Designing a nanobody against a DUF3768 protein

An arginine on a helix stands out in this site on a DUF3768 domain-containing protein from Hyphomicrobiales, among mostly uncharged helix, strand and loop residues. All structures and binding changes here are computed for each variant, not measured.

Target: MSNDPAIVAKIRELNDQLRTTATGGKIVIVGALSGQPLSEHAAALSHVRRFDKFDEGNDPYGEHDFGAFEIDGQRYHWKIDYFALDEMSGSEHPEDPNVTVRVLSIYYAEDQ

Starting nanobody: DVQLVESGGGLVQPGGSLRLSCAASGRPFSSAIMGWFRQAPGKAREFVVAIFSDDLIFDAVSLEGRFTISRDNAKNTVYLQINSLRPEDTAVYYCASDDTYQLPLLLNFDELAYWGQGTLVTVSS

Folding the sequences together gives this model.
Amino acid sequence: MSNDPAIVAKIRELNDQLRTTATGGKIVIVGALSGQPLSEHAAALSHVRRFDKFDEGNDPYGEHDFGAFEIDGQRYHWKIDYFALDEMSGSEHPEDPNVTVRVLSIYYAEDQ
Amino acid sequence: DVQLVESGGGLVQPGGSLRLSCAASGRPFSSAIMGWFRQAPGKAREFVVAIFSDDLIFDAVSLEGRFTISRDNAKNTVYLQINSLRPEDTAVYYCASDDTYQLPLLLNFDELAYWGQGTLVTVSS
């Protein structure tokens, strides 16, 4: 987490790019949701792509790295994690795509 | 192996329209992702639009709906309709796809498995 507003804005830009275009990183479905039909995966992806309900409660630092949504009473989370290039440890510089593997995960909220 | 062949590029006037085609040959696509990218002279390749099933389309939000993808599964072909062409749309347009269904589902449009050789669109200035 960074206090520099320019770094935060860059992180937000990269996170929004991944969420809305599936470029600049990976989008993966994990947990029990991964075993569900493709139709449910597509519905969840559509909600993630269109997600815009960021507020101080769920996005206090403005990075756009987490959200929650509901489809027919089922609760979902999505989140973005920043890994180093080996994908085994965290990135020291999430604002730098040259040293960061950005991964957006989608899962049932209860699988947290 | 899958081979992708783009066609339909050419010289067009500003404000005009163009329809690009990408024919895939090889294995049939049951859950394939197919998409379009472009590379303007001296610039990095950029994402334009992709289709994952008939109901799910990912597009570059900045393109303002001028780029419409469609898919004809019977012909193993995707189309890119480009409307209201501008000189900055001048680029080589590439078709790309990935024919592997993976669980958990993984999307990474930067690293699609198959790429065509491109078709040039030139918009006169």

Numbering is sequential along each chain. Residues numbered up to 50 are the target's, except binder Ser31 and Phe47; higher numbers are the binder's. The nanobody meets the site mainly through CDR2 (positions 52–59 here) and CDR3 (98–110). Each step alters the template, the best design so far.

1. Phe58 rests on Thr21, Ala22 and Arg49, and Leu106 on Val28. What does F58W/L106T do to binding? Prediction: it increases, and this becomes the template. Trp58 adds Thr20, Ile27 and Leu45, while Thr106 keeps Val28. The larger ring plausibly covers more surface, though neither swap is tested alone.

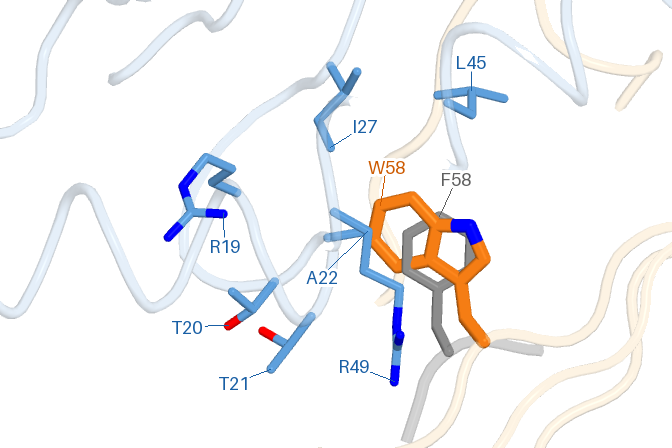
F58W near target Thr21, Leu45 and Arg49, with the old side chain gray, the new orange and target residues blue. Only one of the repeated predictions is pictured each time, with dashes for its possible hydrogen bonds; the text follows the consensus of the predictions, so the two can differ.

2. Leu56 touches Leu45, Asp59 forms a salt bridge with Arg49, Leu103 grazes His41, and Leu105 packs against His41 while bonding to Ile29's backbone. Can L56Y/D59W/L103F/L105F be made without losing binding? Prediction: no, binding likely drops. Tyr56 reaches Ser46, Phe103 Ser34 and Phe105 Leu45, but Trp59 only brushes Arg49. The lost charge pair may outweigh the added packing.

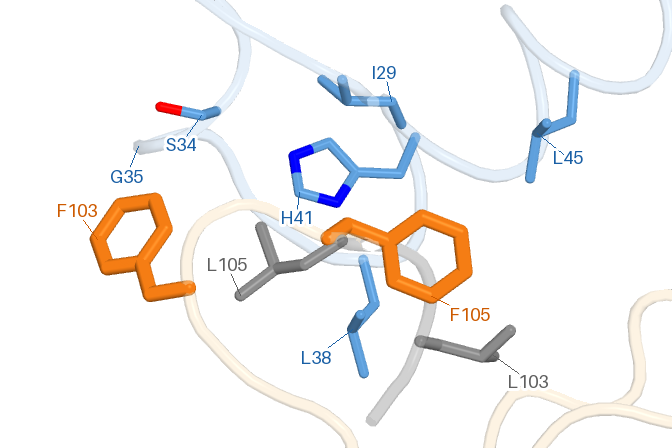
L105F and L103F near target Ile29, Ser34 and His41.

3. Does W58L/D59Y/L103Y/N108I compromise binding? Trp58 and Asp59 both meet Arg49, Leu103 skims His41, and Asn108 skims Ala22, Gly25 and Lys26. Prediction: yes, severely. No reliable pose emerges; shrinking the ring while removing the acid may strip too much from around Arg49.

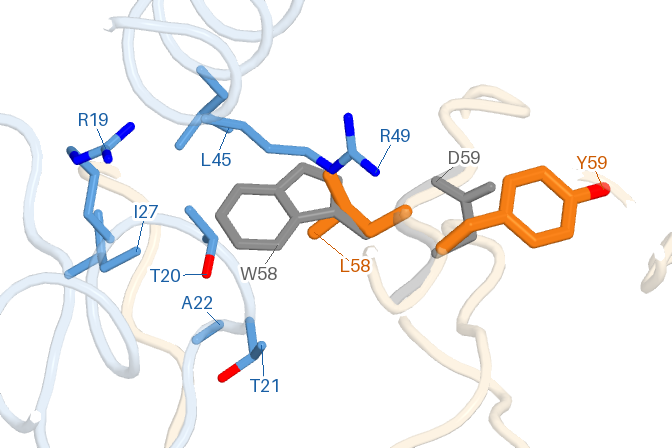
W58L and D59Y overlaid on the earlier pose, near target Thr21 and Arg49.

4. Should L56A/D59A/L107A/F109I be prioritized? Leu56 and Leu107 touch Leu45, Asp59 pairs with Arg49, and Phe109 covers Thr21 and Ala22. Prediction: no, binding falls sharply. The model cannot place the binder confidently, perhaps because four contacting side chains shrink at once.

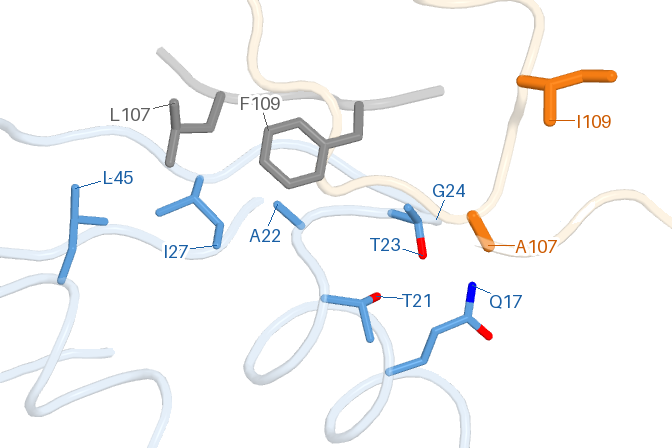
L107A and F109I overlaid on the earlier pose, near target Ala22 and Leu45.

5. Pro104 grazes Ile29, and Phe109 lies on Thr21 and Ala22. What happens with P104Y/F109Y? Prediction: binding decreases greatly, with no dependable pose. The hydroxyl at 109 may fit poorly, or tyrosine at 104 may disturb the loop.

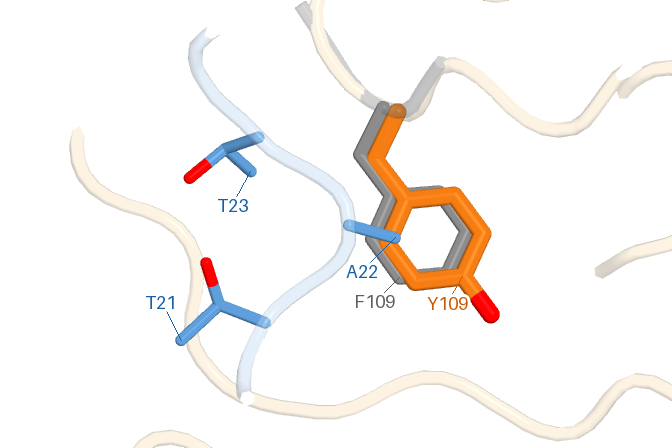
F109Y near target Thr21, Ala22 and Thr23.

6. Phe52 has no steady target contact, and Pro104 only skims Ile29. Is F52M/P104H safe for binding? Prediction: yes, binding should improve, giving a new template. Flexible Met52 reaches Leu38 and Leu45, which plausibly suits these nonpolar helix residues. His104 has no steady partner, Tyr101 gains a hydrogen bond to His41, and Trp58 sheds some packing.

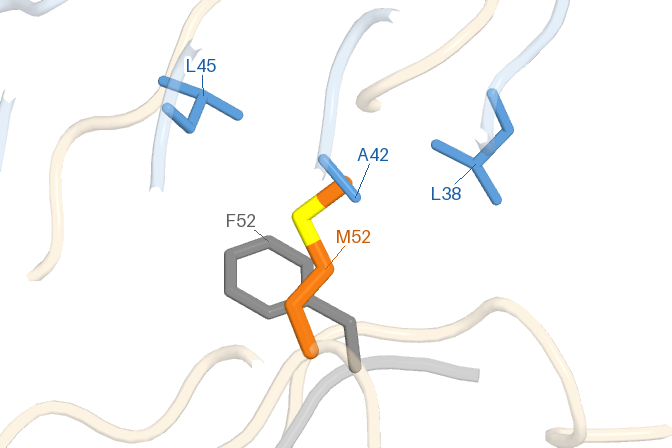
F52M near target Leu38, Ala42 and Leu45.

7. Does S31R/Y101N/T106L/N108D weaken binding? Ser31, in CDR1, has no steady partner, Tyr101 meets Leu38 and His41, Thr106 touches Lys26 and Val28, and Asn108 grazes Lys26. Prediction: yes, it does. Asn101 loses both partners and Leu106 loses Lys26, while neither new charge finds a salt bridge to compensate.

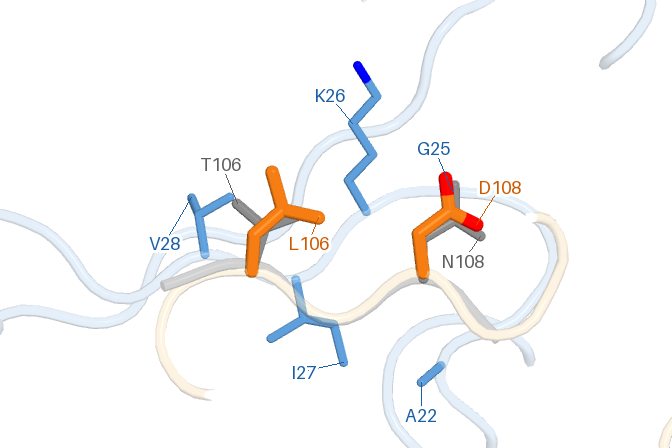
T106L and N108D near target Lys26 and Val28.

8. Leu107 packs against Leu45 and Phe109 against Ala22, and their backbones bond to Ile27 and Ala22 respectively. Does L107Q/F109G deserve priority? Prediction: no, binding falls steeply. No convincing pose remains. A polar amide and a missing side chain probably remove the nonpolar support for those backbone bonds.

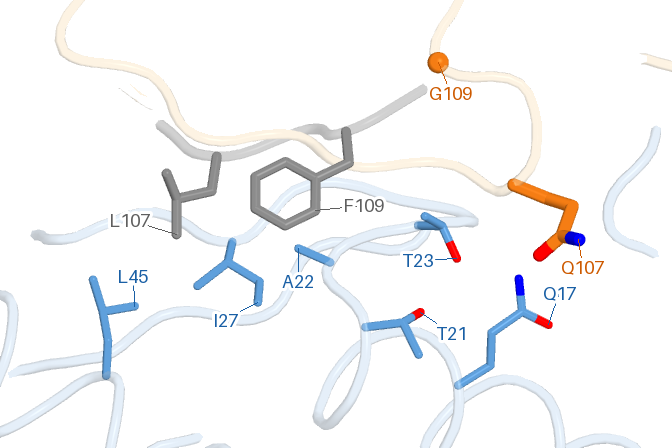
L107Q and F109G overlaid on the earlier pose, near target Ala22, Ile27 and Leu45.

9. Trp58 lies on Thr21 and Arg49, and Tyr101 on Leu38 and His41. How does binding respond to W58F/Y101S? Prediction: it decreases. Phe58 keeps both partners and adds Leu45; Ser101 loses its own, though His104 moves onto them. The contacts do not clearly explain the drop.

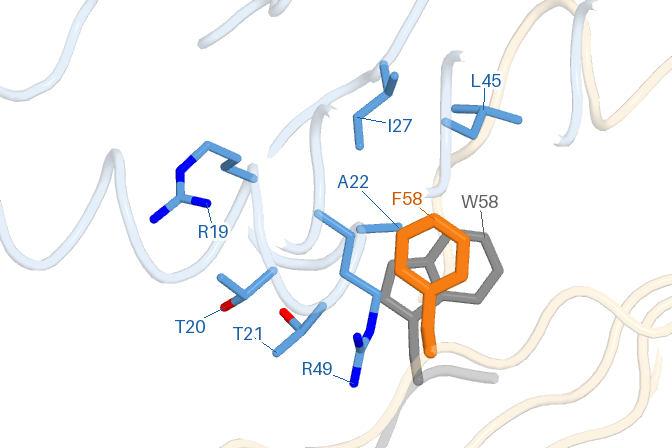
W58F near target Thr21, Leu45 and Arg49.

10. Ile57 grazes Arg49, Asp59 pairs with it, Leu105 meets Ile29 and Ser34, and Asp110 touches Thr23 and bonds to Gly24's backbone. Can I57L/D59N/L105I/D110Y be ordered safely? Prediction: no, binding likely drops a long way. Ile105 keeps its contacts and Leu57's backbone bonds to Arg49, but the salt bridge and Gly24 bond vanish, a plausible cause.

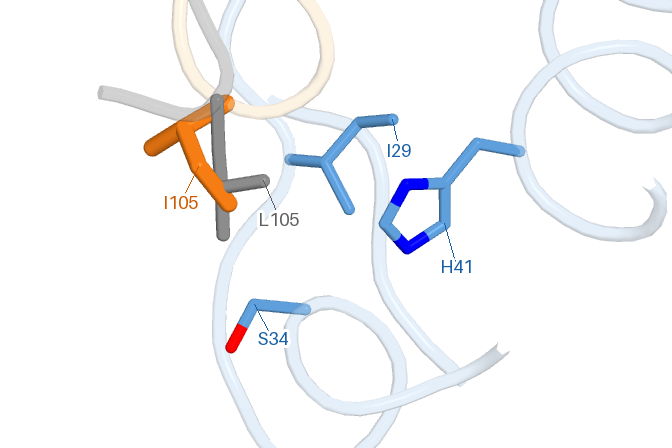
L105I near target Ile29, Ser34 and His41.

11. Does L107Y/F109I compromise binding? Leu107 sits against Leu45, and Phe109 against Ala22. Prediction: yes, binding is compromised. Both backbone bonds survive, Tyr107 adds Ile29 and Ile109 adds Thr23. Added contacts evidently do not guarantee a better fit, and the cause is unclear.

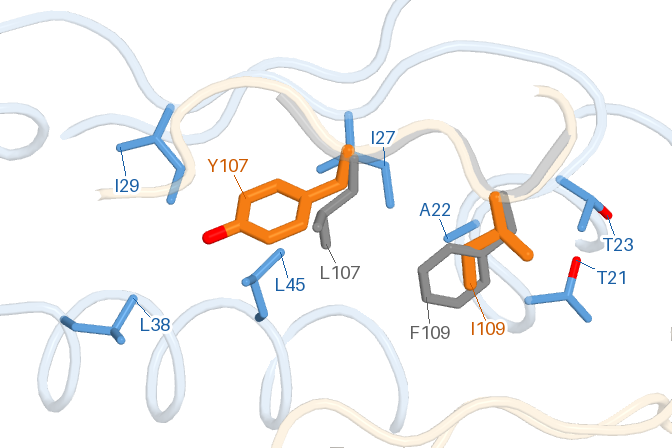
L107Y and F109I near target Ala22, Ile29 and Leu45.

12. Tyr101 engages Leu38 and His41, and Asp110 engages Thr23 and Gly24. Is Y101L/D110Y worth prioritizing? Prediction: no, binding falls heavily, leaving no trustworthy pose. D110Y also features in step 10's large loss, which casts suspicion on it without isolating it.

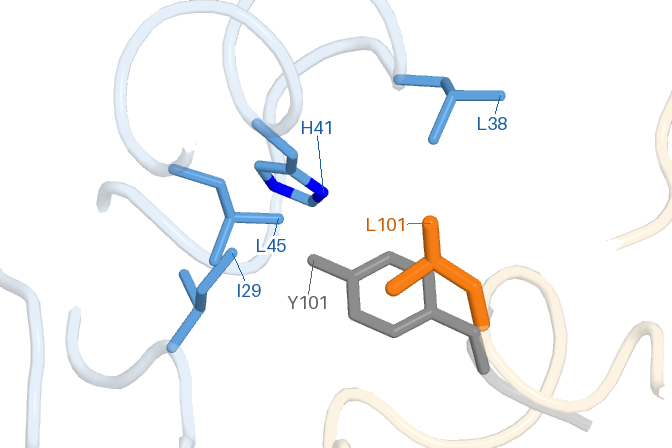
Y101L near target Leu38 and His41.

13. Asp59 pairs with Arg49, and Tyr101 meets Leu38 and His41. What follows from D59M/Y101D? Prediction: binding decreases. Met59 only brushes Arg49, and Asp101 has no steady partner. Binder Glu64 takes over the salt bridge, apparently without making up the loss.

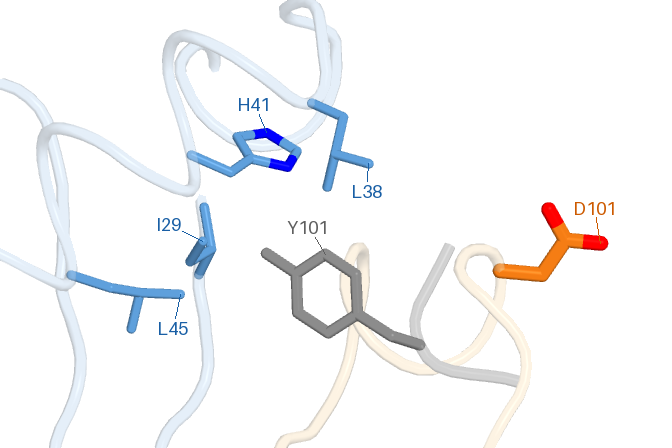
Y101D near target Leu38 and His41.

14. Leu56 packs along Ala42, Leu45 and Ser46, and Tyr101 still meets Leu38 and His41. Can L56E/Y101T be made without cost? Prediction: yes, binding should hold about steady, so the template stays. Glu56 bonds to Ser46 and pairs with Arg49 and Arg50, perhaps offsetting the loss of Asp59's salt bridge and of the contacts at 101.

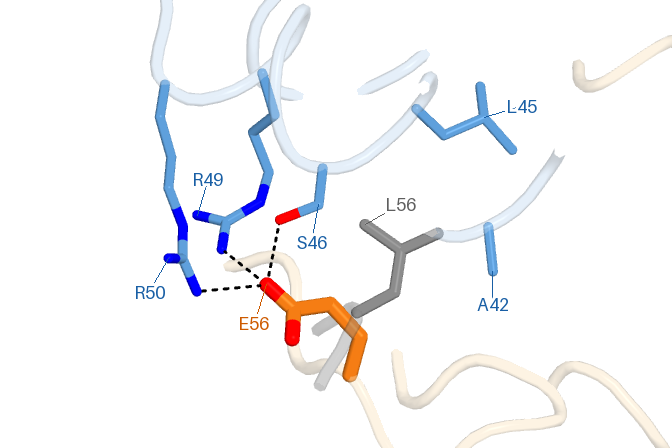
L56E near target Ser46, Arg49 and Arg50.

15. Does S31T/S53T/L103G/L105Y harm binding? Ser31, Ser53 and Leu103 lack steady partners, while Leu105 meets Ile29 and Ser34. Prediction: no, it strengthens it, and all four swaps enter the template. Tyr105 adds His41 and Thr53 grazes Leu38, though Asp59's salt bridge lapses. Extra packing or a more flexible loop at Gly103 could be responsible.

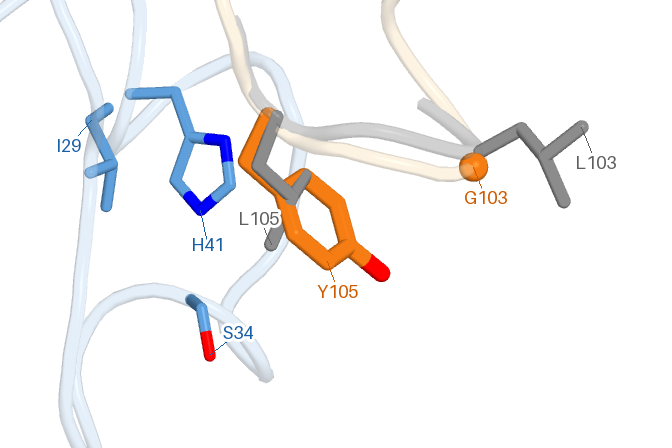
L105Y and L103G near target Ile29, Ser34 and His41.

16. Leu56 touches Ala42, Leu45 and Ser46, while Asp98 has no steady target contact. Should L56M/D98E get priority? Prediction: no, binding falls sharply. Met56 keeps Ala42 and Leu45, but Tyr101 loses Leu38 and His41, and Tyr105 loses Ser34. Glu98 makes no steady contact, so it may act by reshaping CDR3.

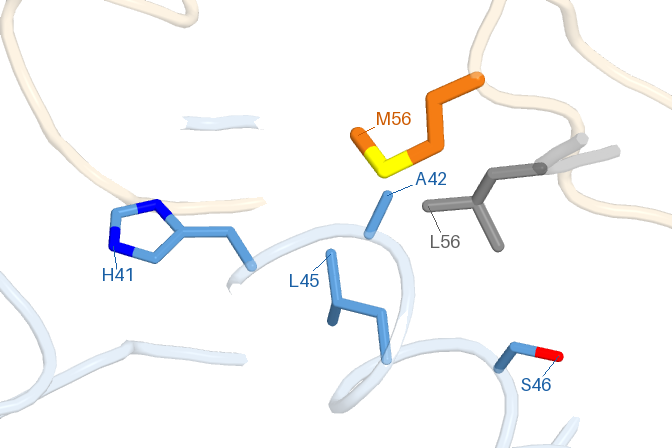
L56M near target Ala42, Leu45 and Ser46.

17. Leu56 lines Ala42, Leu45 and Ser46, Tyr101 meets Leu38 and His41, Tyr105 covers Ser34 and His41, and Leu107 touches Leu45. What does L56M/Y101S/Y105L/L107I do? Prediction: binding increases, and this becomes the template. Met56 extends to Arg49, Leu105 packs on Ile29 and Ser34, Ile107 keeps Leu45, and Asp59's salt bridge returns. Ser101 has no steady partner, so tyrosine there appears dispensable in this setting. Met56's presence here also points toward Glu98 as step 16's problem.

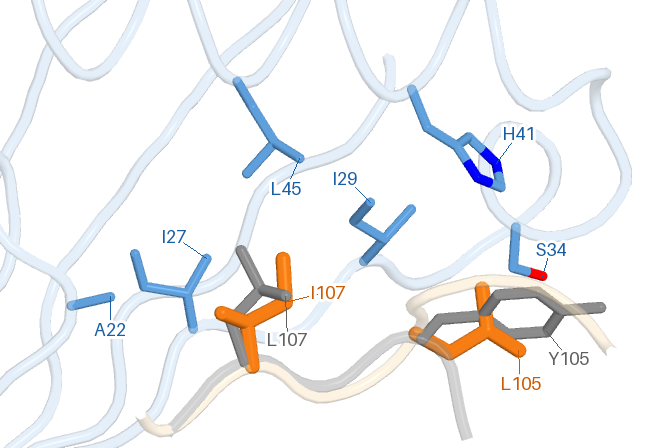
Y105L and L107I near target Ile27, Ile29 and Leu45.

18. Met56 spans the helix from Ala42 to Arg49, Thr106 touches Lys26 and Val28, Asn108 touches Lys26, and Phe109 covers Thr21 and Ala22. Is M56Y/T106M/N108L/F109M safe to order? Prediction: no, binding likely drops greatly. Tyr56 gives up Ala42, Met106 gives up Lys26, and Leu108 keeps it. Met109 loses Thr21 and the backbone bond to Ala22, which may loosen the loop.

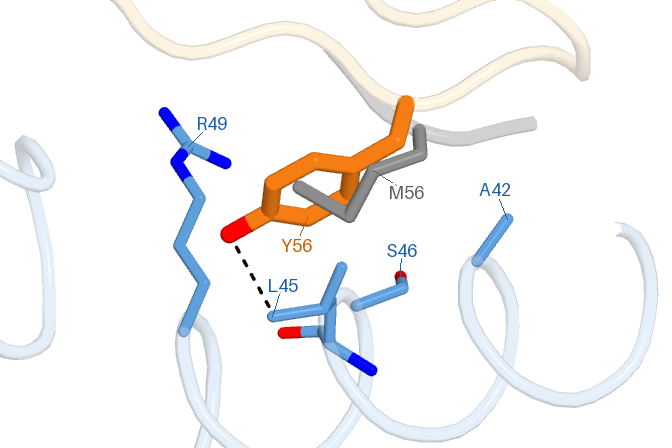
M56Y near target Ala42, Leu45, Ser46 and Arg49.

The best design comes from step 17 and also carries swaps from steps 1, 6 and 15. It has a confidently modelled interface and is predicted to bind far better than the start.

Final nanobody: DVQLVESGGGLVQPGGSLRLSCAASGRPFSTAIMGWFRQAPGKAREFVVAIMTDDMIWDAVSLEGRFTISRDNAKNTVYLQINSLRPEDTAVYYCASDDTSQGHLTINFDELAYWGQGTLVTVSS

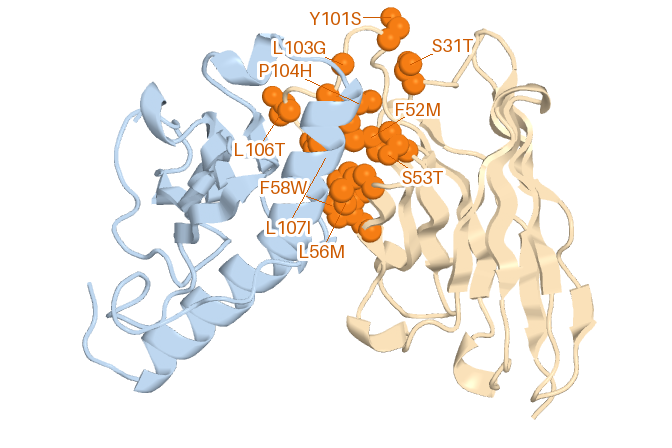
The final complex, with the target pale blue, the binder pale orange and side chains that differ from the start as orange spheres.

The predictions favor a CDR3 whose backbone bonds to the target at three points: 105 to Ile29, 107 to Ile27 and 109 to Ala22. Around these they favor leucine or tyrosine at 105, threonine at 106, leucine or isoleucine at 107, phenylalanine at 109, and aspartate at 110 for Gly24. Framework Phe47 covers Thr21 and Thr23.

Along the target helix, they favor flexible nonpolar side chains at 52 and 56 over Leu38, Ala42 and Leu45, tryptophan at 58, and an acid at 59 near Arg49. Position 101 can be small in some settings.

They disfavor replacing Asp59, Phe109 or Asp110, putting tyrosine at 56, making 107 small or polar, and lengthening Asp98. Every variant with one of these changes fares worse, but all swaps come in groups, so each preference remains an inference.